Side-chain changes in a nanobody modelled against the sulfur reduction protein DsrE

The nanobody covers a largely helical patch of DsrE, where small side chains such as alanine, threonine and serine are bordered by loops bearing a phenylalanine, a proline and an aspartate. Nothing here was measured, as every structure and effect comes from computational prediction.

Target sequence: MAKKLFILCTHGPEDGERAIIPFVMATAAQASDVEVVMGFQAEGVKLADKGNLAKVSAPNFPAFADLVAAYIEGGGKMLVCGPCVKTYGIDPAKDFHEGAVVVGAATFVEEAVNANSSLVY

Starting nanobody: EVQLVESGGGLVQTGDSLRLSCAASGSIGDIEIAAWFRQAPGKQRELVARVFDDGTIKYADFAKVRFTISRDTAKQTVYLQMSSLRPEDTAVYYCAVKASLLLYWGQGTQVTVSS

Folding the sequences together gives this model.
């Protein structure tokens, strides 16, 4: 059976490296036959908003938009914290990437418990 | 924009061999991971084989004896040699290449194996 990796992102545009590196790891997992699910909480929920793609950058990394597009093309799931979305005024119907969904804490816990390993950024 | 182009798919008979190729349309840098996945109708995409830049290879159980992944770094091309094909190998085959931290997906090539 393929291994599962859960990646939790808690940083957005305010910390470009911590926003970008989780997607580098997630796409490496996709290419390596590791099933991956990404979760987003706190400022990390801003990464699920299409309007923030151009705001996320870090030296010596690819464009954030390209990393996100690759993750989505690989069938990647994005699980987004509901209360955090409200905090930052993000409208899931209008602003989310394809495949991003609002979930509750129970879903984050279930995904983390059922994964072989979890990474937090 | 760099794209991966798969070729070599087609309709073949049980027991035949096929060689799939996946070539980059421009320079993508050093390949870190190269892989082939497949997706049959109504099923999830599954790994066929992958290779790391250090030469380490992993095959899916169904592919371990019958398929060989290889790459030509000078040509930026990834190959999948498929032998002893069976009807259950019928799927769209996708290449994936991670180079310079970015993952590229090919558009897929159909392989159909008849009785």
């Amino acid at each position: 059976m393929a291994k599962k990796l859960f990646i939790l992102c808690t940083h957005g545009p305010e910390d470009g490296e911590r926003a970008i590196i989780p997607f580098v790891m997630a796409t490496a997992a996709q290419a390596s036959d590791v099933e991956v699910v990404m979760g987003f909480q706190a400022e990390g929920v801003k990464l699920a908003d299409k309007g923030n793609l151009a705001k996320v950058s870090a030296p010596n990394f690819p464009a954030f938009a390209d990393l996100v597009a690759a993750y989505i093309e690989g069938g990647g799931k994005m699980l987004v914290c509901g209360p955090c979305v409200k905090t930052y005024g993000i409208d899931p119907a209008k602003d989310f990437h394809e495949g991003a969904v609002v979930v509750g804490a129970a879903t984050f816990v279930e995904e983390a418990v059922n994964a072989n390993s979890s990474l937090v950024y | 924009e760099v794209q991966l182009v798969e070729s070599g798919g087609g309709l073949v008979q049980t027991g035949d061999s096929l060689r799939l190729s996946c070539a980059a349309s421009g320079s993508i840098g050093d390949i870190e991971i190269a892989a082939w996945f497949r997706q049959a109708p109504g099923k999830q995409r599954e790994l066929v084989a992958r290779v790391f830049d250090d030469g380490t290879i992993k095959y899916a159980d169904f592919a371990k004896v019958r398929f060989t992944i290889s790459r030509d770094t000078a040509k930026q091309t990834v190959y999948l040699q498929m032998s002893s094909l069976r009807p259950e190998d019928t799927a769209v085959y996708y290449c994936a290449v991670k180079a310079s931290l970015l993952l590229y997906w090919g558009q897929g090539t159909q392989v159909t194996v008849s009785s």

Numbering runs sequentially along each chain and follows no antibody scheme. All changes are in the nanobody, whose binding loops are CDR1, CDR2 and CDR3. Each variant is built on and compared with the baseline, the best design up to that point, beginning with the starting nanobody.

With R50K in CDR2, predicted affinity falls sharply. The original arginine only grazes target Ala31 and Ser32, yet the lysine variant cannot be placed reliably on the target. Lysine keeps the charge but lacks arginine's flat guanidinium group, so shape may matter here, although such light contacts do not explain the size of the loss.

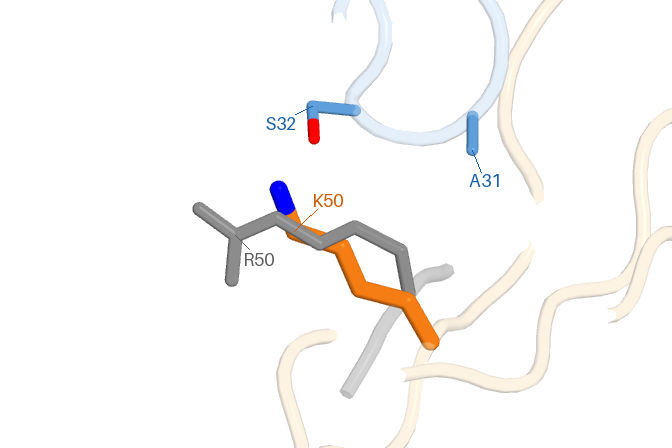
R50K near target Ala31 and Ser32, with the old side chain gray, the new one orange and target residues blue. Dashes in these pictures mark polar contacts in a single prediction; only those that persist from model to model count as bonds in the text.

The pair A35Y/L101F scores far below the baseline. In CDR1, Ala35 lies at the edge of contact with target Ala31, while Leu101 in CDR3 rests against target Phe61 and Pro62. Both replacements are bulkier, and the modelled binding position becomes uncertain. Crowding is plausible but cannot be assigned to either change.

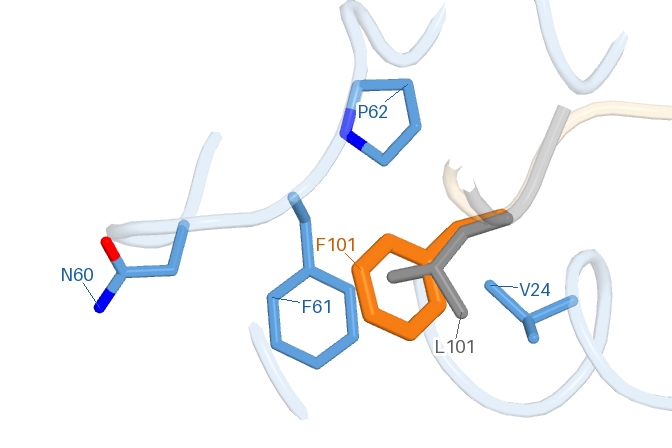
L101F, with the variant laid onto the earlier design's pose, near target Val24, Asn60, Phe61 and Pro62.

K98Q in CDR3 leaves predicted binding essentially unchanged. Lys98 hydrogen-bonds to target Thr27 and lies against both Thr27 and Ala28, whereas glutamine retains only the Ala28 contact. Neither the positive charge nor that hydrogen bond therefore appears essential. The baseline keeps its lysine.

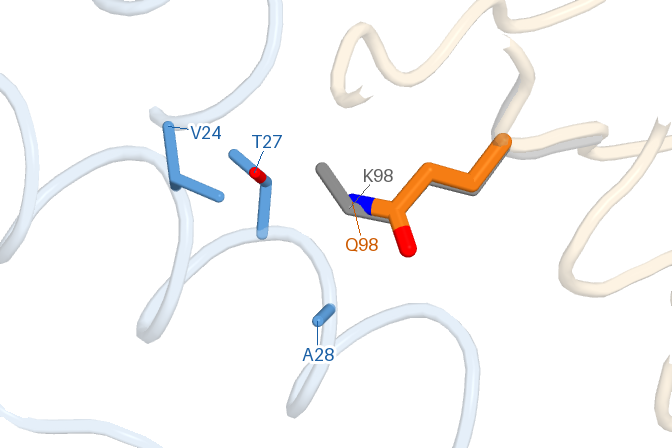
K98Q near target Val24, Thr27 and Ala28.

Predicted affinity is lower with I33V in CDR1. Ile33 spans target Ala28 and Ala31, but valine, one carbon smaller, reaches only Ala31. Alanines project very little from a helix, so the binder probably has to supply the length needed to meet both.

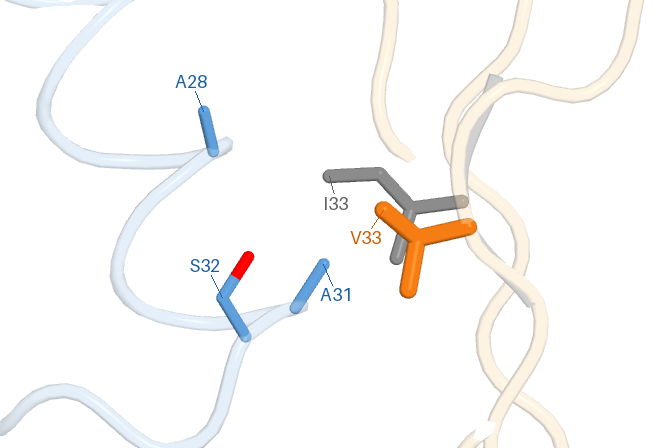
I33V near target Ala28, Ala31 and Ser32.

For K58E/L101E, predicted binding is greatly reduced, and no dependable complex emerges. In CDR2, Lys58 forms a salt bridge with target Asp33, which a glutamate would be expected to repel. The second change puts a charge where Leu101 meets the nonpolar rings of target Phe61 and Pro62. Either could account for the loss.

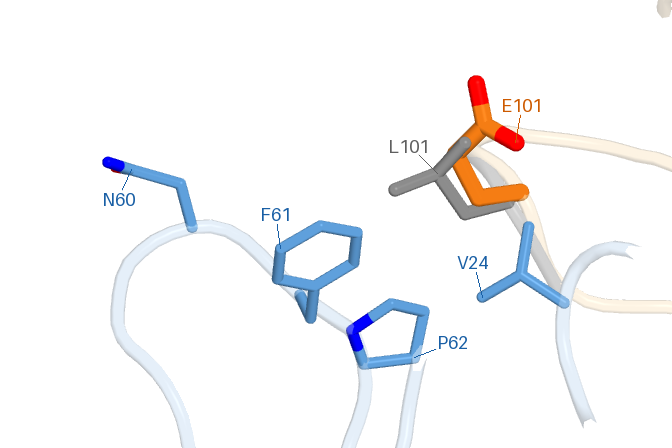
L101E near target Val24, Asn60, Phe61 and Pro62.

I33T brings a steep fall in predicted affinity. Where isoleucine covers target Ala28 and Ala31, threonine yields no well-defined binding position. It is about the size of valine but carries a hydroxyl, which alanine methyl groups cannot hydrogen-bond to. Its poorer result suggests that polarity adds to the cost of shortening this side chain.

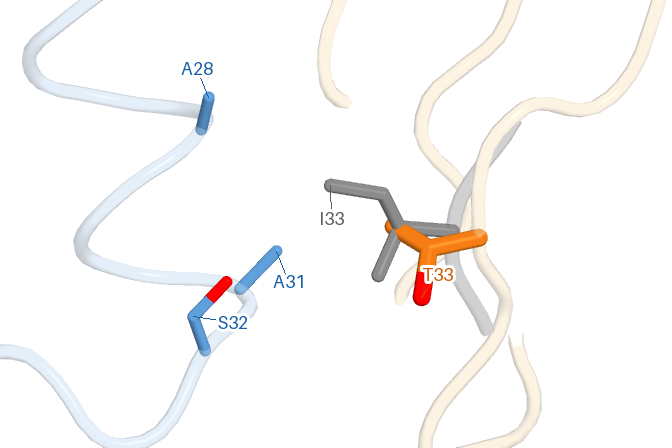
I33T near target Ala28, Ala31 and Ser32.

The L103I variant, altered in CDR3, scores well below the baseline. Leu103 sits against target Thr27, and with isoleucine the placement of the nanobody is unresolved. The two residues are equal in size and similarly hydrophobic, so the likely difference is shape, since isoleucine branches closer to the backbone.

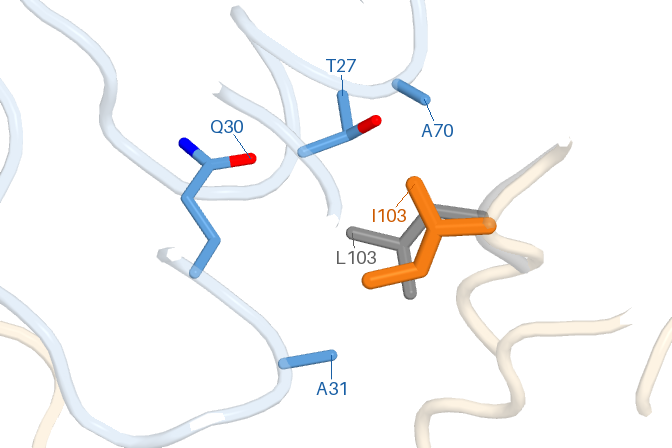
L103I near target Thr27, Gln30, Ala31 and Ala70.

At the same position, L103Y also leaves predicted affinity much lower. A large phenol ring replaces the leucine beside target Thr27, and again no reliable arrangement is found. Together, the two variants suggest a snug site that accepts neither different branching nor a bulky ring.

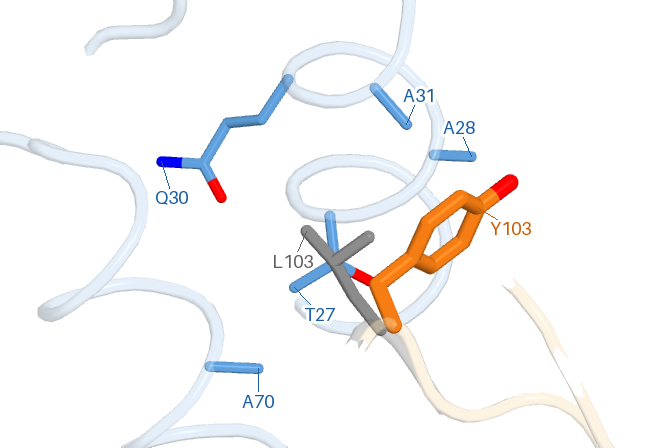
L103Y near target Thr27, Ala28, Gln30, Ala31 and Ala70.

Predicted binding is strongly reduced by I33V/L101N. Ile33 normally meets target Ala28 and Ala31, and Leu101 meets Phe61 and Pro62, but this variant has no trustworthy modelled interface. The drop exceeds that of I33V alone, suggesting that a polar amide is a poor partner for the two target rings.

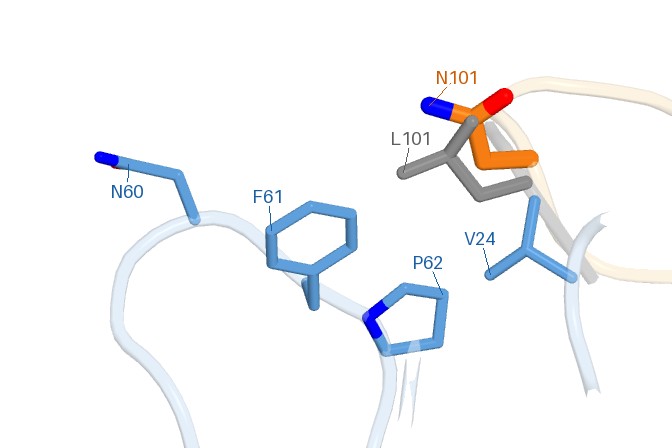
L101N near target Val24, Asn60, Phe61 and Pro62.

With K98F, predicted affinity rises. Phenylalanine gives up the lysine's hydrogen bond to target Thr27 but keeps contact with both Thr27 and Ala28, while framework Phe37 loses its contact with target Ala31. A flat, nonpolar ring probably covers these small side chains better than lysine or glutamine, without bringing a polar group into the interface. This variant becomes the baseline.

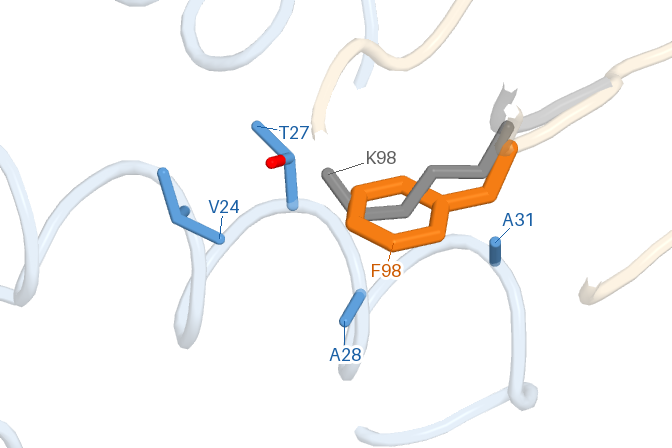
K98F near target Val24, Thr27, Ala28 and Ala31.

G29D in CDR1 scores below the new baseline. Neither glycine nor aspartate makes a persistent contact with the target. Elsewhere, binder Ile33 loses target Ala28 and binder Phe37 regains Ala31. The effect may be indirect, with the loss of a flexible glycine reshaping the loop that presents Ile33.

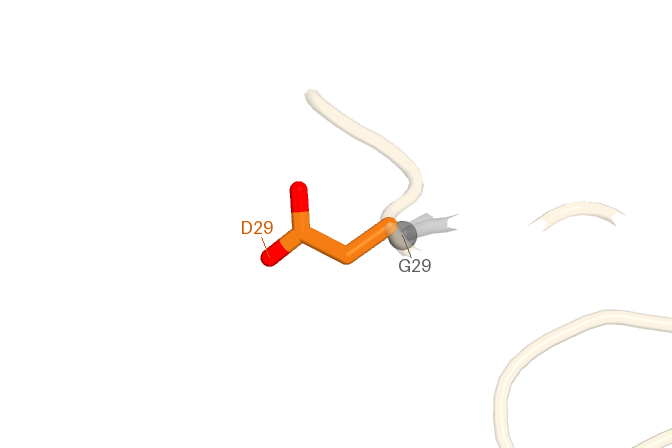
G29D, with no target residue close enough to be drawn.

When I33V is made alongside the inherited Phe98, predicted affinity falls markedly. As before, valine holds target Ala31 and loses Ala28. The penalty is larger than in the starting nanobody, a difference that the contacts do not explain.

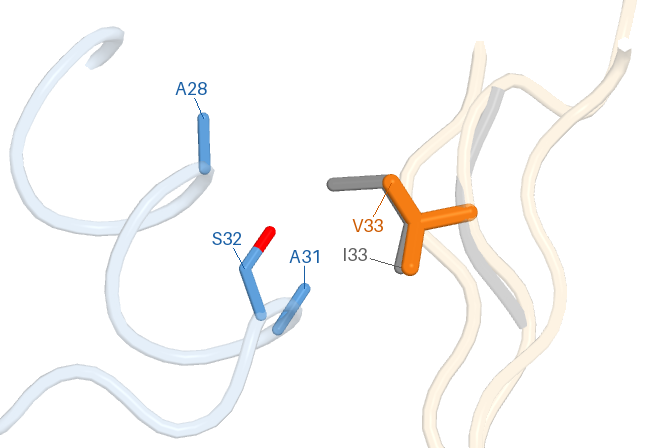
I33V near target Ala28, Ala31 and Ser32.

Predicted affinity is far lower for I33T/F98V, whose position on the target is left in doubt. The changes shrink two side chains that share target Ala28, with Ile33 also covering Ala31 and Phe98 also covering Thr27. Because I33T alone was already very costly, the effect of Val98 cannot be read from this pair.

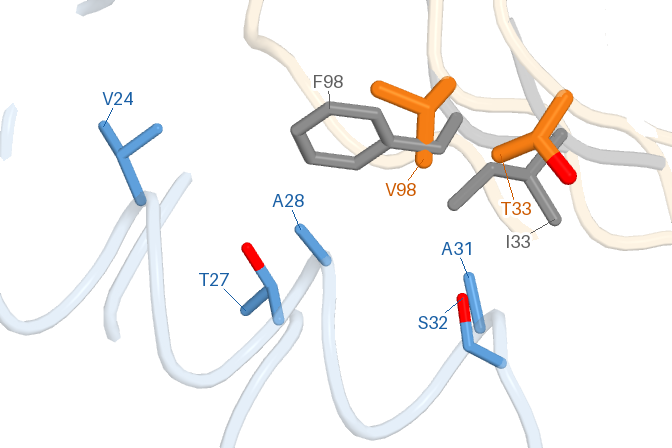
I33T/F98V near target Val24, Thr27, Ala28, Ala31 and Ser32.

L101D/L103P in CDR3 reduces predicted binding severely and gives no credible docked structure. In this baseline, Leu101 touches target Val24 as well as Phe61 and Pro62, a nonpolar setting ill suited to aspartate. Proline removes the leucine that meets target Thr27 and may also distort the loop. Their separate effects are unknown.

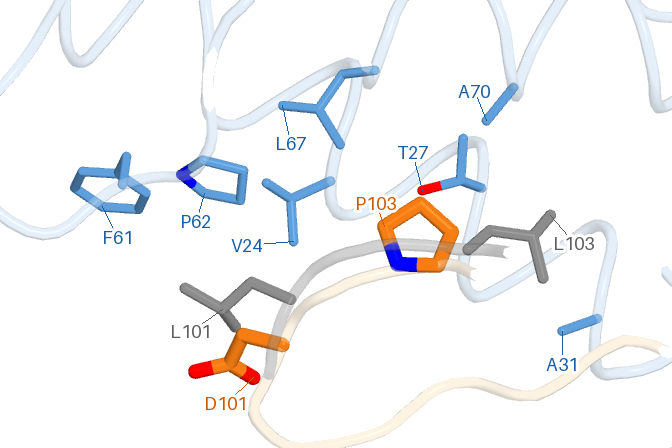
L101D/L103P near target Val24, Thr27, Ala31, Phe61, Pro62, Leu67 and Ala70.

Predicted binding is improved by S100N, also in CDR3. Serine and asparagine both merely brush target Pro62, so the contacts do not account for the gain, though an effect on loop conformation is possible. Asn100 joins Phe98 in the baseline.

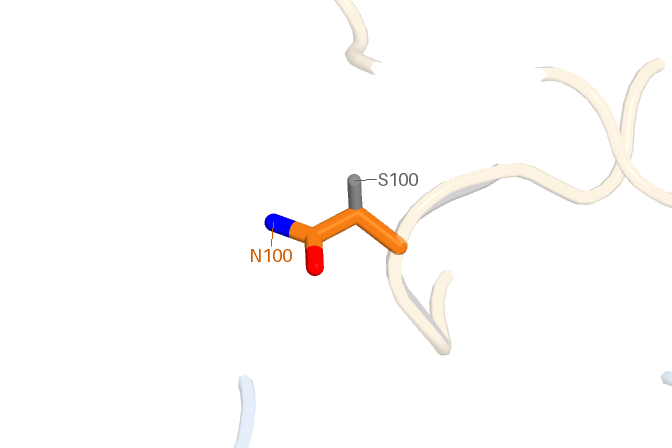
S100N, with no target residue close enough to be drawn.

The CDR2 pair R50F/F52R scores above the baseline. Phe50 settles against target Ser32, which Arg50 only skimmed. Position 52 gives up its own contact with Ser32, and its new arginine finds no lasting partner. In effect, the ring covering Ser32 moves to position 50, where it may fit better, but neither change is tested alone. Both are carried forward.

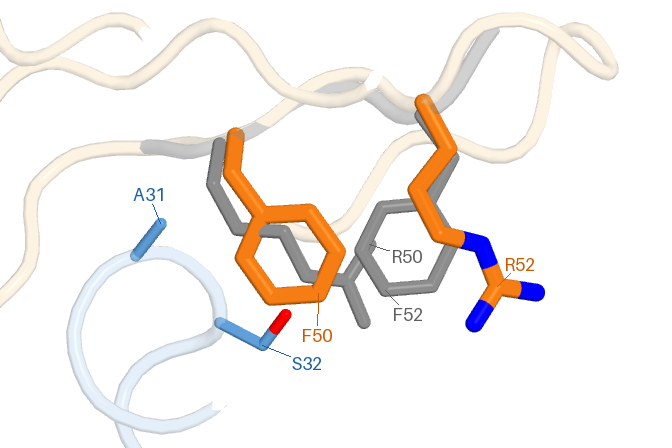
R50F/F52R near target Ala31 and Ser32.

With I33V/F50P, predicted affinity falls a long way. Ile33 contacts only target Ala31 in this baseline, and valine does the same. Proline loses the ring's contact with Ser32, lies only loosely by target Ala31 and Asp33, and may disturb the local backbone. Framework Trp105 gains a hydrogen bond to the backbone of target Ala70, which evidently does not compensate. Since I33V has been costly by itself, the loss cannot be attributed to proline alone.

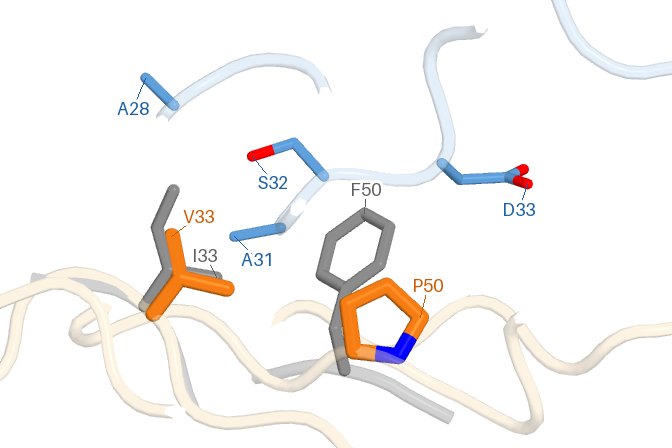
I33V/F50P near target Ala28, Ala31, Ser32 and Asp33.

For F98W/L102A in CDR3, predicted affinity is much lower. Tryptophan extends the reach of position 98 from target Thr27 and Ala28 to Val24 and Ala31. Alanine, however, keeps only Pro62 from the Pro62, Asp66 and Leu67 surface covered by Leu102. Binder Leu103 gains contact with target Ala70, and binder Trp105 hydrogen-bonds to its backbone. The added contacts do not rescue the variant, perhaps because the missing leucine leaves a gap or the larger ring crowds its site.

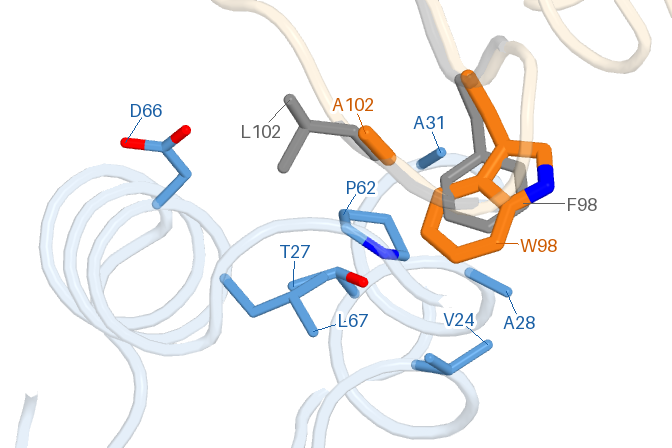
F98W/L102A near target Val24, Thr27, Ala28, Ala31, Pro62, Asp66 and Leu67.

The best design overall carries R50F/F52R/K98F/S100N. It scores far above the starting nanobody, although its interface is predicted with only moderate confidence.

Final nanobody: EVQLVESGGGLVQTGDSLRLSCAASGSIGDIEIAAWFRQAPGKQRELVAFVRDDGTIKYADFAKVRFTISRDTAKQTVYLQMSSLRPEDTAVYYCAVFANLLLYWGQGTQVTVSS

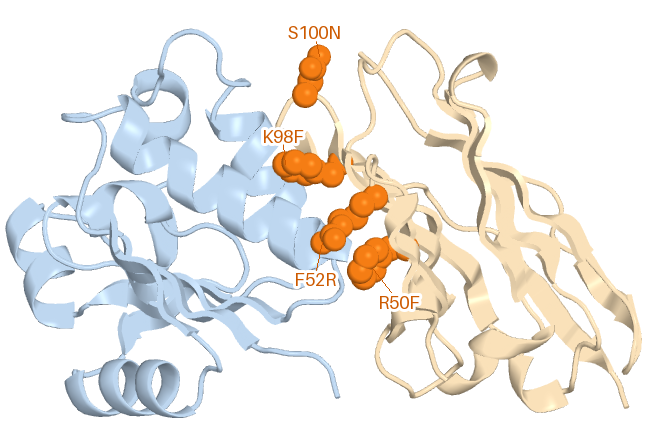
The final complex, with the target pale blue, the binder pale orange and the side chains that differ from the start as orange spheres.

At the rim of this interface, framework Arg45 hydrogen-bonds to the backbone of target Glu73, Leu47 lies against target Asp33, and Trp105 covers target Glu73 and Gly74. None of these framework positions is varied. The starting salt bridge between binder Lys58 and target Asp33 is not among the final contacts.

The predictions favor a binder that covers this patch with closely fitted hydrophobic side chains. Over the small helical residues, they favor phenylalanine at binder position 98 against target Thr27 and Ala28, isoleucine at 33 against Ala31, and leucine at 103 against Thr27. They also favor Phe50 against target Ser32 when paired with Arg52, and asparagine over serine at 100. The best design retains Leu101 against target Val24, Phe61 and Pro62, and Leu102 against Pro62, Asp66 and Leu67, although these leucines are changed only in pairs.

The predictions argue against shorter or polar side chains at position 33, isoleucine or tyrosine at 103, lysine at 50 and aspartate at 29. With less certainty, they also disfavor polar or charged groups at 101, alanine at 102 and proline at the interface. Even conservative changes can be costly on this surface, where fit appears to matter more than the number of contacts.